Designing a minibinder against a DUF695 domain-containing protein

The target, a DUF695 domain-containing protein from Bacteroidota, or possibly one domain of it: MAKARCFDIALIKFKEIQNRFPHLIMTLDYDDEFVDLSMEIPKQSGIDFDICLNLQNEDELHIVTNYLWCQFFSAHSELLVEKFFESVVGLINGNYRILQYVRNDEVYKAFLQKPKDDNWETIYKGYQKIRMPWTTVKKNVIQNGKDSKLITIHKVNS

The starting binder, 83 residues long: MSDLSDVEEAEGVRALLSRKGKLYVSDPDGKKRQVPLANGEDPSDIEIPEEAAVYQDDDGRFFFLDKNGERHYIFNFFFDEEQ

Folding the sequences together gives this model.
């Protein structure tokens, strides 16, 4: 019962995304090996990086890219479903960006951000726990339709 | 054989490669989630065992070993900032 509702909700939203961008290739997959519903948006003209959208484990909405993995628990929440939808649309149309923090050539945290006033509002955070004391941090900005920028940040702590 | 003396195996956690070349992690409850590799690697380029054990190093990072014994780190499980 609840599983069928989340599937219908996800399918409606995945199709709304397809309809919003009718010129982009987005492939629905109802027979995925491990997920309940998948939509692949490959790198193509107008899309600088692969985006995979999943409904997993009955009610989990996921955005998977090589730069950030976002999980929205759950598809029962209209608020989180809309946050998922707006995030996908924003990533595709280039209004949202991914900000990665990189240490020693390794990403240790990443933020999904939307514009707010003259700045960026973080709406999703992903991170790894890192105990290393080295201090040089680089920022990598991934935004569809814009070149990636790598910014070196000098030592922050003492 | 990789040297695993400084790492702990994550019990009940397995790395899986789908037929479409997507990387998944199965947790102890059997739930599967597609995960990216930490360095933006393409999972389809990795010779992963059918089901690979997942290990955690002393920095808290998760990785699995390919068929050649080389480590591939998983971009950590991310969730909403309600924390």
């Amino acid at each position: 019962m609840a599983k069928a509702r989340c599937f219908d909700i996800a399918l409606i939203k995945f199709k709304e995304i397809q309809n919003r961008f009718p010129h982009l290739i987005m492939t629905l997959d109802y027979d995925d090996e491990f997920v309940d519903l998948s939509m692949e948006i490959p790198k193509q003209s107008g899309i600088d990086f692969d985006i995979c959208l999943n409904l997993q484990n009955e009610d989990e909405l996921h955005i998977v890219t090589n730069y950030l993995w976002c999980q929205f628990f759950s598809a029962h929440s209209e608020l989180l479903v809309e946050k998922f939808f707006e995030s996908v649309v924003g990533l595709i149309n280039g209004n949202y960006r991914i900000l990665q923090y990189v240490r020693n050539d390794e990403v240790y945290k990443a933020f999904l951000q939307k514009p707010k006033d003259d700045n960026w509002e973080t709406i999703y955070k992903g991170y790894q726990k890192i105990r290393m004391p080295w201090t040089t941090v680089k920022k990598n900005v991934i935004q569809n339709g814009k070149d990636s920028k790598l910014i070196t940040i000098h030592k922050v702590n003492s | 054989m990789s040297d695993l003396s400084d790492v702990e195996e994550a019990e009940g956690v397995r790395a899986l490669l789908s037929r479409k070349g997507k990387l998944y992690v199965s947790d102890p409850d059997g739930k599967k989630r597609q995960v990216p590799l930490a360095n933006g690697e393409d999972p389809s380029d990795i010779e992963i065992p059918e089901e690979a054990a997942v290990y955690q190093d002393d920095d808290g990072r998760f990785f699995f070993l390919d068929k050649n014994g080389e480590r591939h780190y998983i971009f950590n499980f991310f969730f909403d900032e309600e924390q």

The site lies mostly on the target's strands and loops. It includes acidic residues (Asp29, Asp32, Glu33, Glu40), aromatic ones (Phe34, Tyr67, Trp69, Tyr127) and basic ones (Lys125, Arg131). All structures and outcomes here are computed predictions, untested by experiment. Every replacement is made in the binder, and each design is compared with its parent, the best design so far.

Is the design with methionine in place of Phe75, which rests against the target's Tyr67 and Val107, expected to bind worse? No, it is predicted to bind better, and it becomes the parent. Methionine keeps both partners, while binder Pro36 gains contact with target Asn66, and binder Tyr73 with target Glu106. A flexible side chain may let the surrounding residues settle closer.

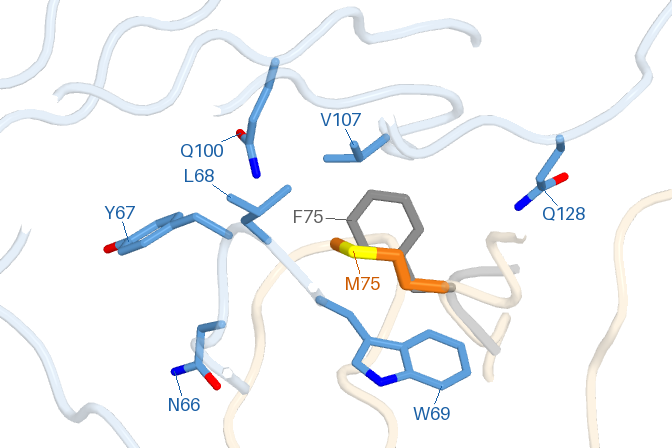
Methionine (orange) in place of Phe75 (gray), with target residues in blue, including Tyr67 and Val107. Each close-up shows one of several predicted models, with close polar atoms joined by dashes; the text follows the consensus of the predictions, so the two can differ.

Binder Tyr24 hydrogen-bonds to the target's Asp32 and lies against its Phe34 and Val35. Would glutamate in place of Tyr24 compromise the binder's modelled hold? Yes, severely, the prediction says. No reliable bound arrangement emerges. Glutamate probably fails because it removes a ring from a hydrophobic patch and brings negative charge close to target Asp32.

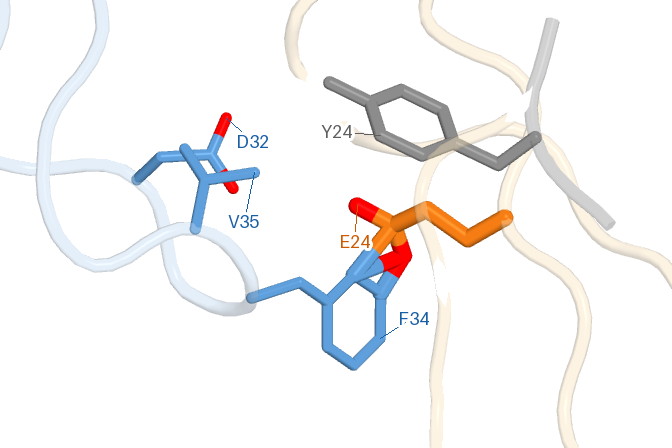
Glutamate in place of Tyr24, with target Asp32, Phe34 and Val35.

What does asparagine in place of Asp80, which only grazes target Tyr127, do to the interaction? Nothing notable in the model, so the parent stays. Asparagine just brushes target Gln71, and neither side chain seems engaged enough here to matter.

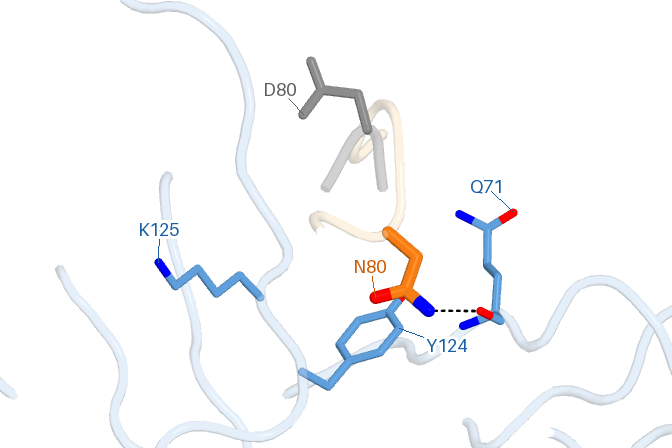
Asparagine in place of Asp80, with the old binder laid onto the new pose beside target Gln71, Tyr124 and Lys125.

Would a design with phenylalanine in place of Tyr24, phenylalanine in place of Val35, glutamate in place of Pro36 and isoleucine in place of Asp59 be expected to bind less well than the parent? Tyr24 sits by target Asp32 and Phe34, binder Val35 and Pro36 touch target Trp69, and Asp59 skims target Arg103 and Ile130. The prediction is yes, far less well, with no dependable placement. Bulk or charge beside target Trp69 could be responsible, but the replacements are not separated.

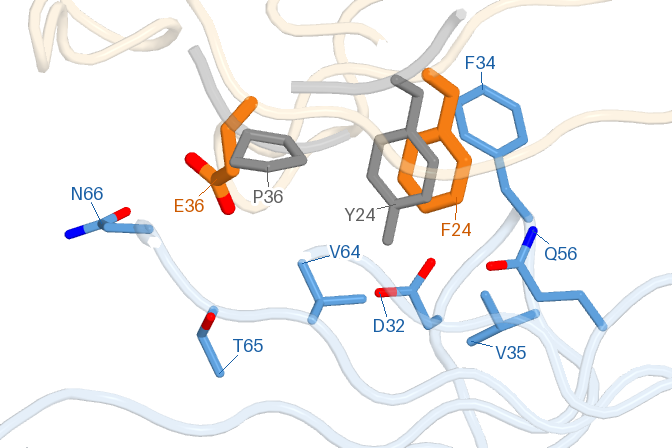
Phenylalanine in place of Tyr24 and glutamate in place of Pro36, with target residues including Phe34, Val64 and Asn66.

What happens to computed binding with phenylalanine in place of Arg19, methionine in place of Lys31, phenylalanine in place of Asn39 and lysine in place of Asp80? Arg19 forms a salt bridge with target Glu33, Lys31 leans on target Asn57, and the other two hardly reach the target. Predicted binding gets much weaker, and no credible complex forms. Losing the salt bridge may contribute, though no single replacement can be blamed.

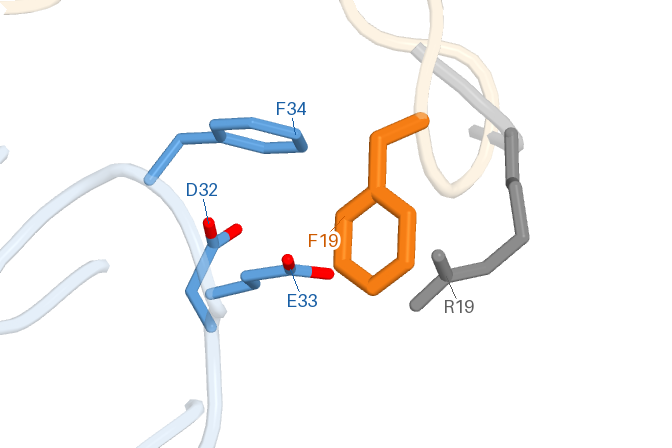
Phenylalanine in place of Arg19, with target Asp32, Glu33 and Phe34.

Binder Phe78 lies against target Tyr127, and their backbones share a hydrogen bond. Is the design with aspartate in place of Phe78 predicted to bind worse? No, it is modelled to bind better, and aspartate is carried forward. Both contacts persist, while binder Lys22 loses its close packing with target Glu40. The ring appears unnecessary for the backbone pairing, but the contacts do not explain the gain.

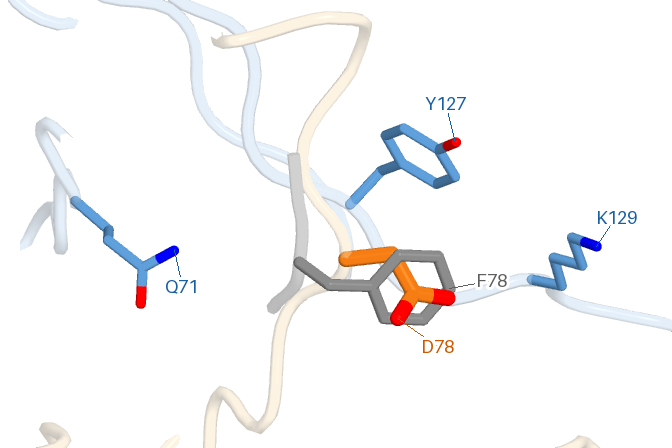
Aspartate in place of Phe78, with target Gln71, Tyr127 and Lys129.

Would arginine in place of Lys22, asparagine in place of both Gly40 and Asp80, and alanine in place of Glu82 compromise the predicted hold? In this parent, Lys22 pairs with target Glu40, Gly40 grazes target Asn66, Asp80 hydrogen-bonds to target Tyr127, and Glu82 has no lasting partner. The hold is expected to tighten, and all four replacements enter the parent.

Arg22 forms salt bridges with the target's Asp29, Asp32 and Glu40 and a hydrogen bond with its Ser38. Asn40 meets target Tyr67 and hydrogen-bonds to target Gln100, while Asn80 and Ala82 make only glancing contact. Arginine's broad charged group suits a cluster of acids, and asparagine offers an amide where glycine has no side chain. Both plausibly help, though their shares are unknown.

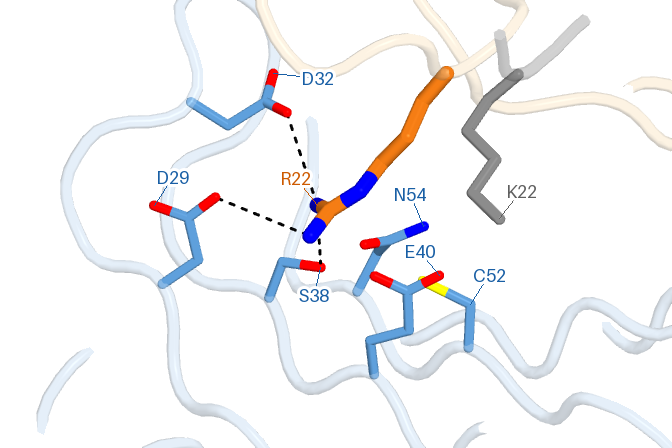
Arginine in place of Lys22, with target residues including Asp29, Asp32, Ser38 and Glu40.

What do lysine in place of both Ser18 and Arg61, methionine in place of Phe77 and arginine in place of Glu81 do to the interaction? Ser18 touches target Glu33 and Phe34, and Arg61 links target Glu106 with the loop around target Lys129. Phe77 covers target Tyr108 and Gly126 through Gln128, and Glu81 pairs with target Lys125. The computed interaction loosens greatly. Lys18 has no steady partner, Lys61 keeps only the salt bridge to target Glu106, Met77 lies on target Trp69, and Arg81 has no salt bridge. Binder Arg19, Lys20 and Tyr24 lose contacts too, suggesting damage across the interface.

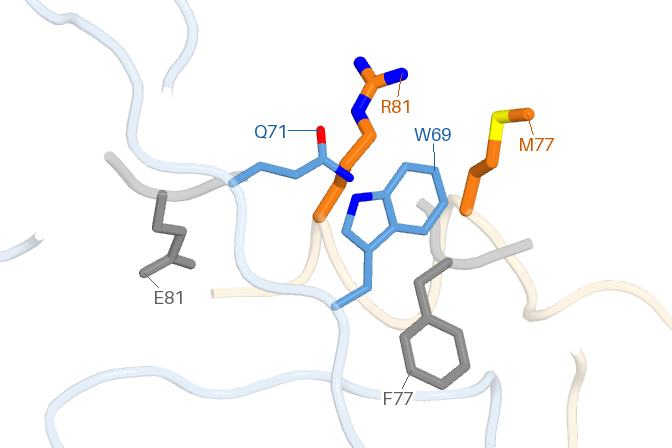
Methionine in place of Phe77 and arginine in place of Glu81, with the old binder laid onto the new pose beside target Trp69 and Gln71.

Would a design with phenylalanine in place of Tyr24, alanine in place of Ser44, glutamate in place of Asp78 and asparagine in place of Phe79 be expected to bind less well? Tyr24 hydrogen-bonds to target Asp32, Asp78 pairs with the backbone of target Tyr127, and the others touch little or nothing. No, it is predicted to bind about as well, and the parent stays. Phe24 loses the hydrogen bond but still lies against target Phe34 and Val35, Glu78 keeps the backbone pairing, and Asn79 hydrogen-bonds to target Tyr124. Binder Asp59 and Arg61 give up some contact, so gains and losses may cancel.

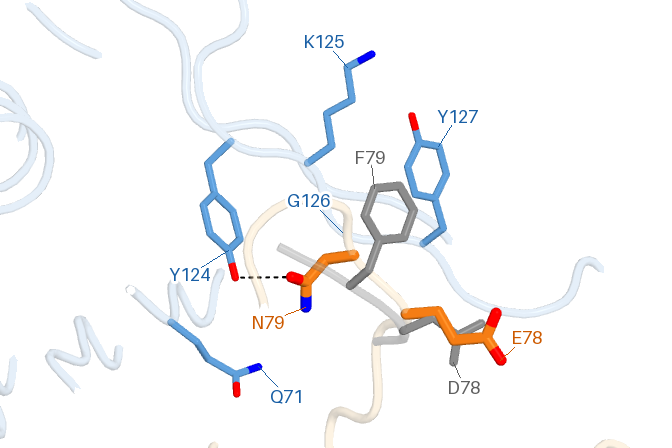
Asparagine in place of Phe79 and glutamate in place of Asp78, with target residues including Tyr124 and Tyr127.

What happens to modelled binding with lysine in place of Arg19, whose side chain and backbone both engage target Glu33? Predicted binding is roughly unchanged, and arginine stays. Lysine keeps only the backbone hydrogen bond, so the salt bridge seems dispensable. Its loss alone is unlikely to explain the earlier result with phenylalanine here.

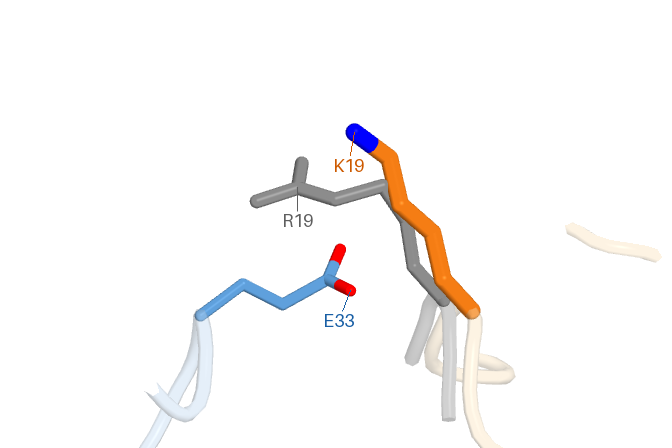
Lysine in place of Arg19, with target Glu33.

Is a design with leucine in place of Tyr24, valine in place of Arg33, serine in place of Asn39 and arginine in place of Asn40 predicted to bind worse? Tyr24 covers target Phe34, Arg33 pairs with target Glu60 beside target His62 and Trp69, Asn39 holds the backbone of target Val107, and Asn40 bonds to target Gln100. Yes, far worse in the model, which finds no convincing complex. Disturbing several anchors together is a likely cause.

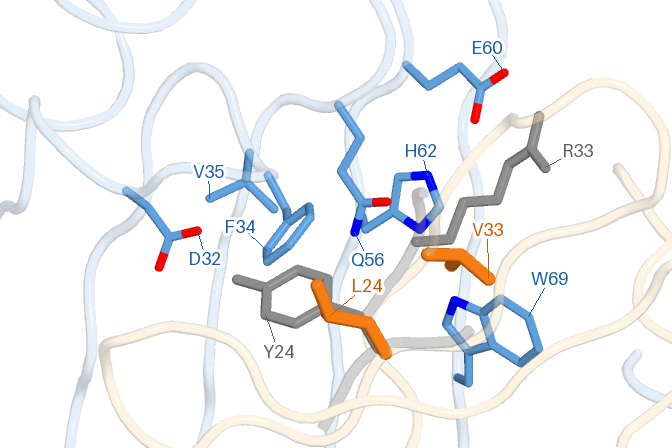
Valine in place of Arg33 and leucine in place of Tyr24, with target residues including Phe34, Glu60, His62 and Trp69.

Would phenylalanine in place of Tyr24, the partner of target Asp32, Phe34 and Val35, compromise the computed hold on its own? Unlikely; the predicted hold is about the same, and tyrosine stays. The ring keeps its hydrophobic contacts without the hydrogen bond, and binder Arg22 picks up target Cys52 and Asn54. Set beside the glutamate result, this suggests that the ring matters more than the hydroxyl.

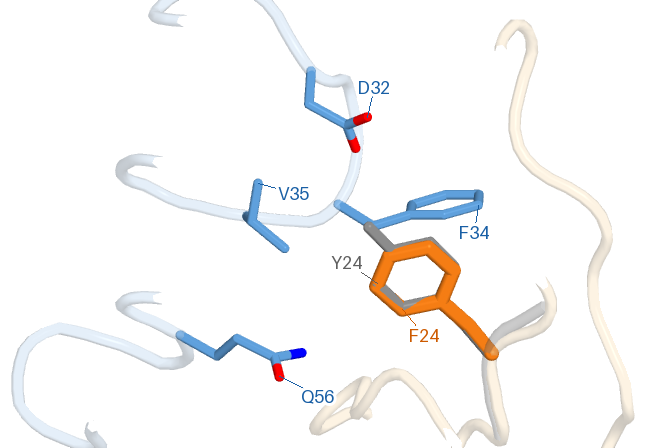
Phenylalanine in place of Tyr24, with target Asp32, Phe34, Val35 and Gln56.

What does leucine in place of Asn40, which touches target Tyr67 and hydrogen-bonds to target Gln100, do to the interaction? It loosens the modelled interaction drastically, leaving no trustworthy bound structure. Leucine cannot make that hydrogen bond, but neither does the glycine of earlier parents. Its branched, nonpolar side chain may fit poorly, or the loop may need a backbone shape that glycine and asparagine adopt more easily.

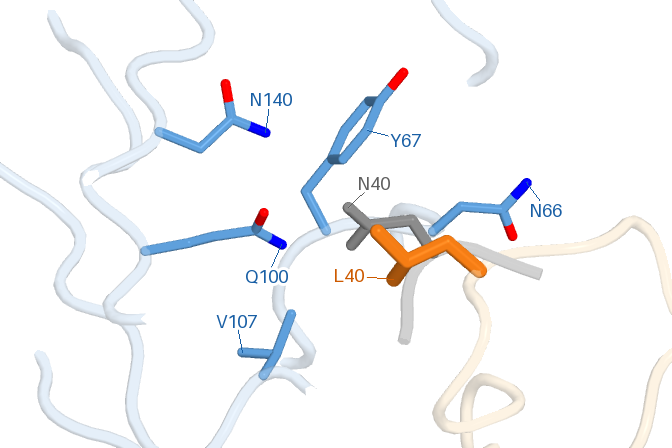
Leucine in place of Asn40, with target residues including Tyr67 and Gln100.

Binder Gln34 lies against target Cys52 and Val64, hydrogen-bonds to target Asn54 and makes a backbone hydrogen bond with target Gln56. Would the design with histidine in place of Gln34 be expected to bind less well than the parent? Yes, it is predicted to, and glutamine stays. Histidine keeps all these contacts, but binder Arg61 loses its bond to target Lys129 and its packing with target Arg131. The stiffer ring may shift the binder, though the local contacts give no explanation.

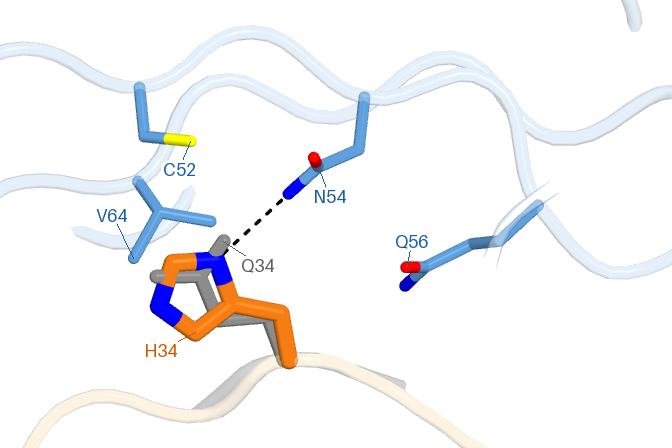
Histidine in place of Gln34, with target Cys52, Asn54, Gln56 and Val64.

What happens to computed binding with tryptophan in place of Tyr24, tyrosine in place of both Arg33 and Asn40, and glutamate in place of Asp59? The old residues bond to the target's Asp32, Glu60, Gln100 and Arg131, respectively. Predicted binding gets far weaker, and the binder cannot be placed with confidence. The bulky rings may crowd the interface, but none is tested alone.

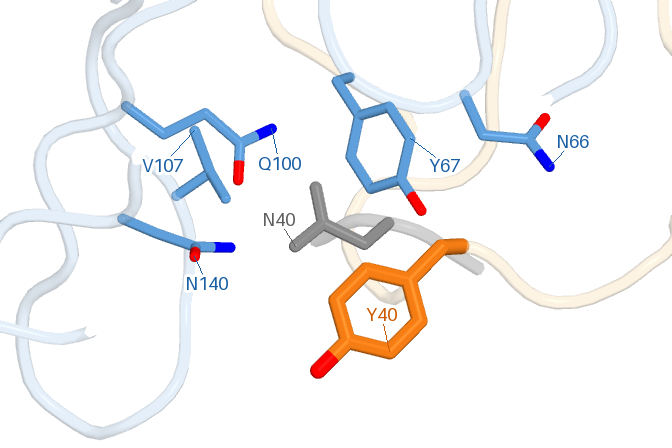
Tyrosine in place of Asn40, with target residues including Asn66, Tyr67 and Gln100.

The best design overall carries Arg22, Asn40, Met75, Asp78, Asn80 and Ala82. It is predicted to bind far better than the starting binder, with a confidently modelled interface.

Its sequence: MSDLSDVEEAEGVRALLSRKGRLYVSDPDGKKRQVPLANNEDPSDIEIPEEAAVYQDDDGRFFFLDKNGERHYIMNFDFNEAQ

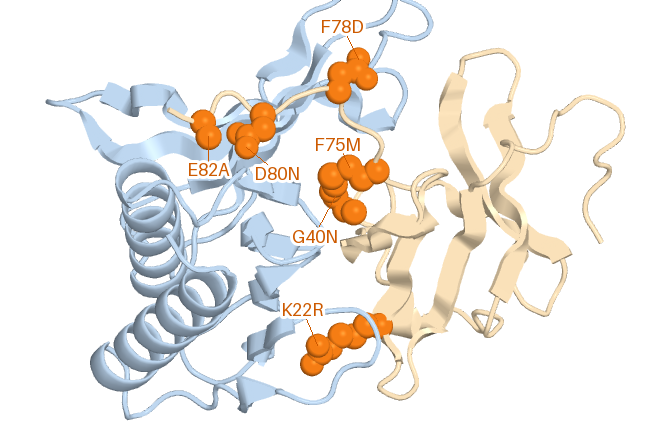
The whole final complex, with the target pale blue, the binder pale orange and the side chains that differ from the start as orange spheres.

For this target, the predictions favor arginine at binder position 22, facing the acidic cluster, and a small amide at 40, facing target Tyr67 and Gln100, although these were gained together. Position 24 suits tyrosine or phenylalanine against target Phe34 and Val35. Glutamine is preferred to histidine at 34, and methionine to phenylalanine at 75. Position 78 pairs through its backbone and accepts an acidic side chain.

The modelled interface also rests on binder Arg33, Val35 and Pro36 around target Trp69, Phe77 beside target Tyr108, and the salt bridges of binder Asp59, Arg61 and Glu81, none of them varied alone. Position 19 tolerates lysine, and 80 asparagine. The predictions argue against an acid at 24 or leucine at 40, and for caution in changing the size or charge of several well-engaged side chains at once.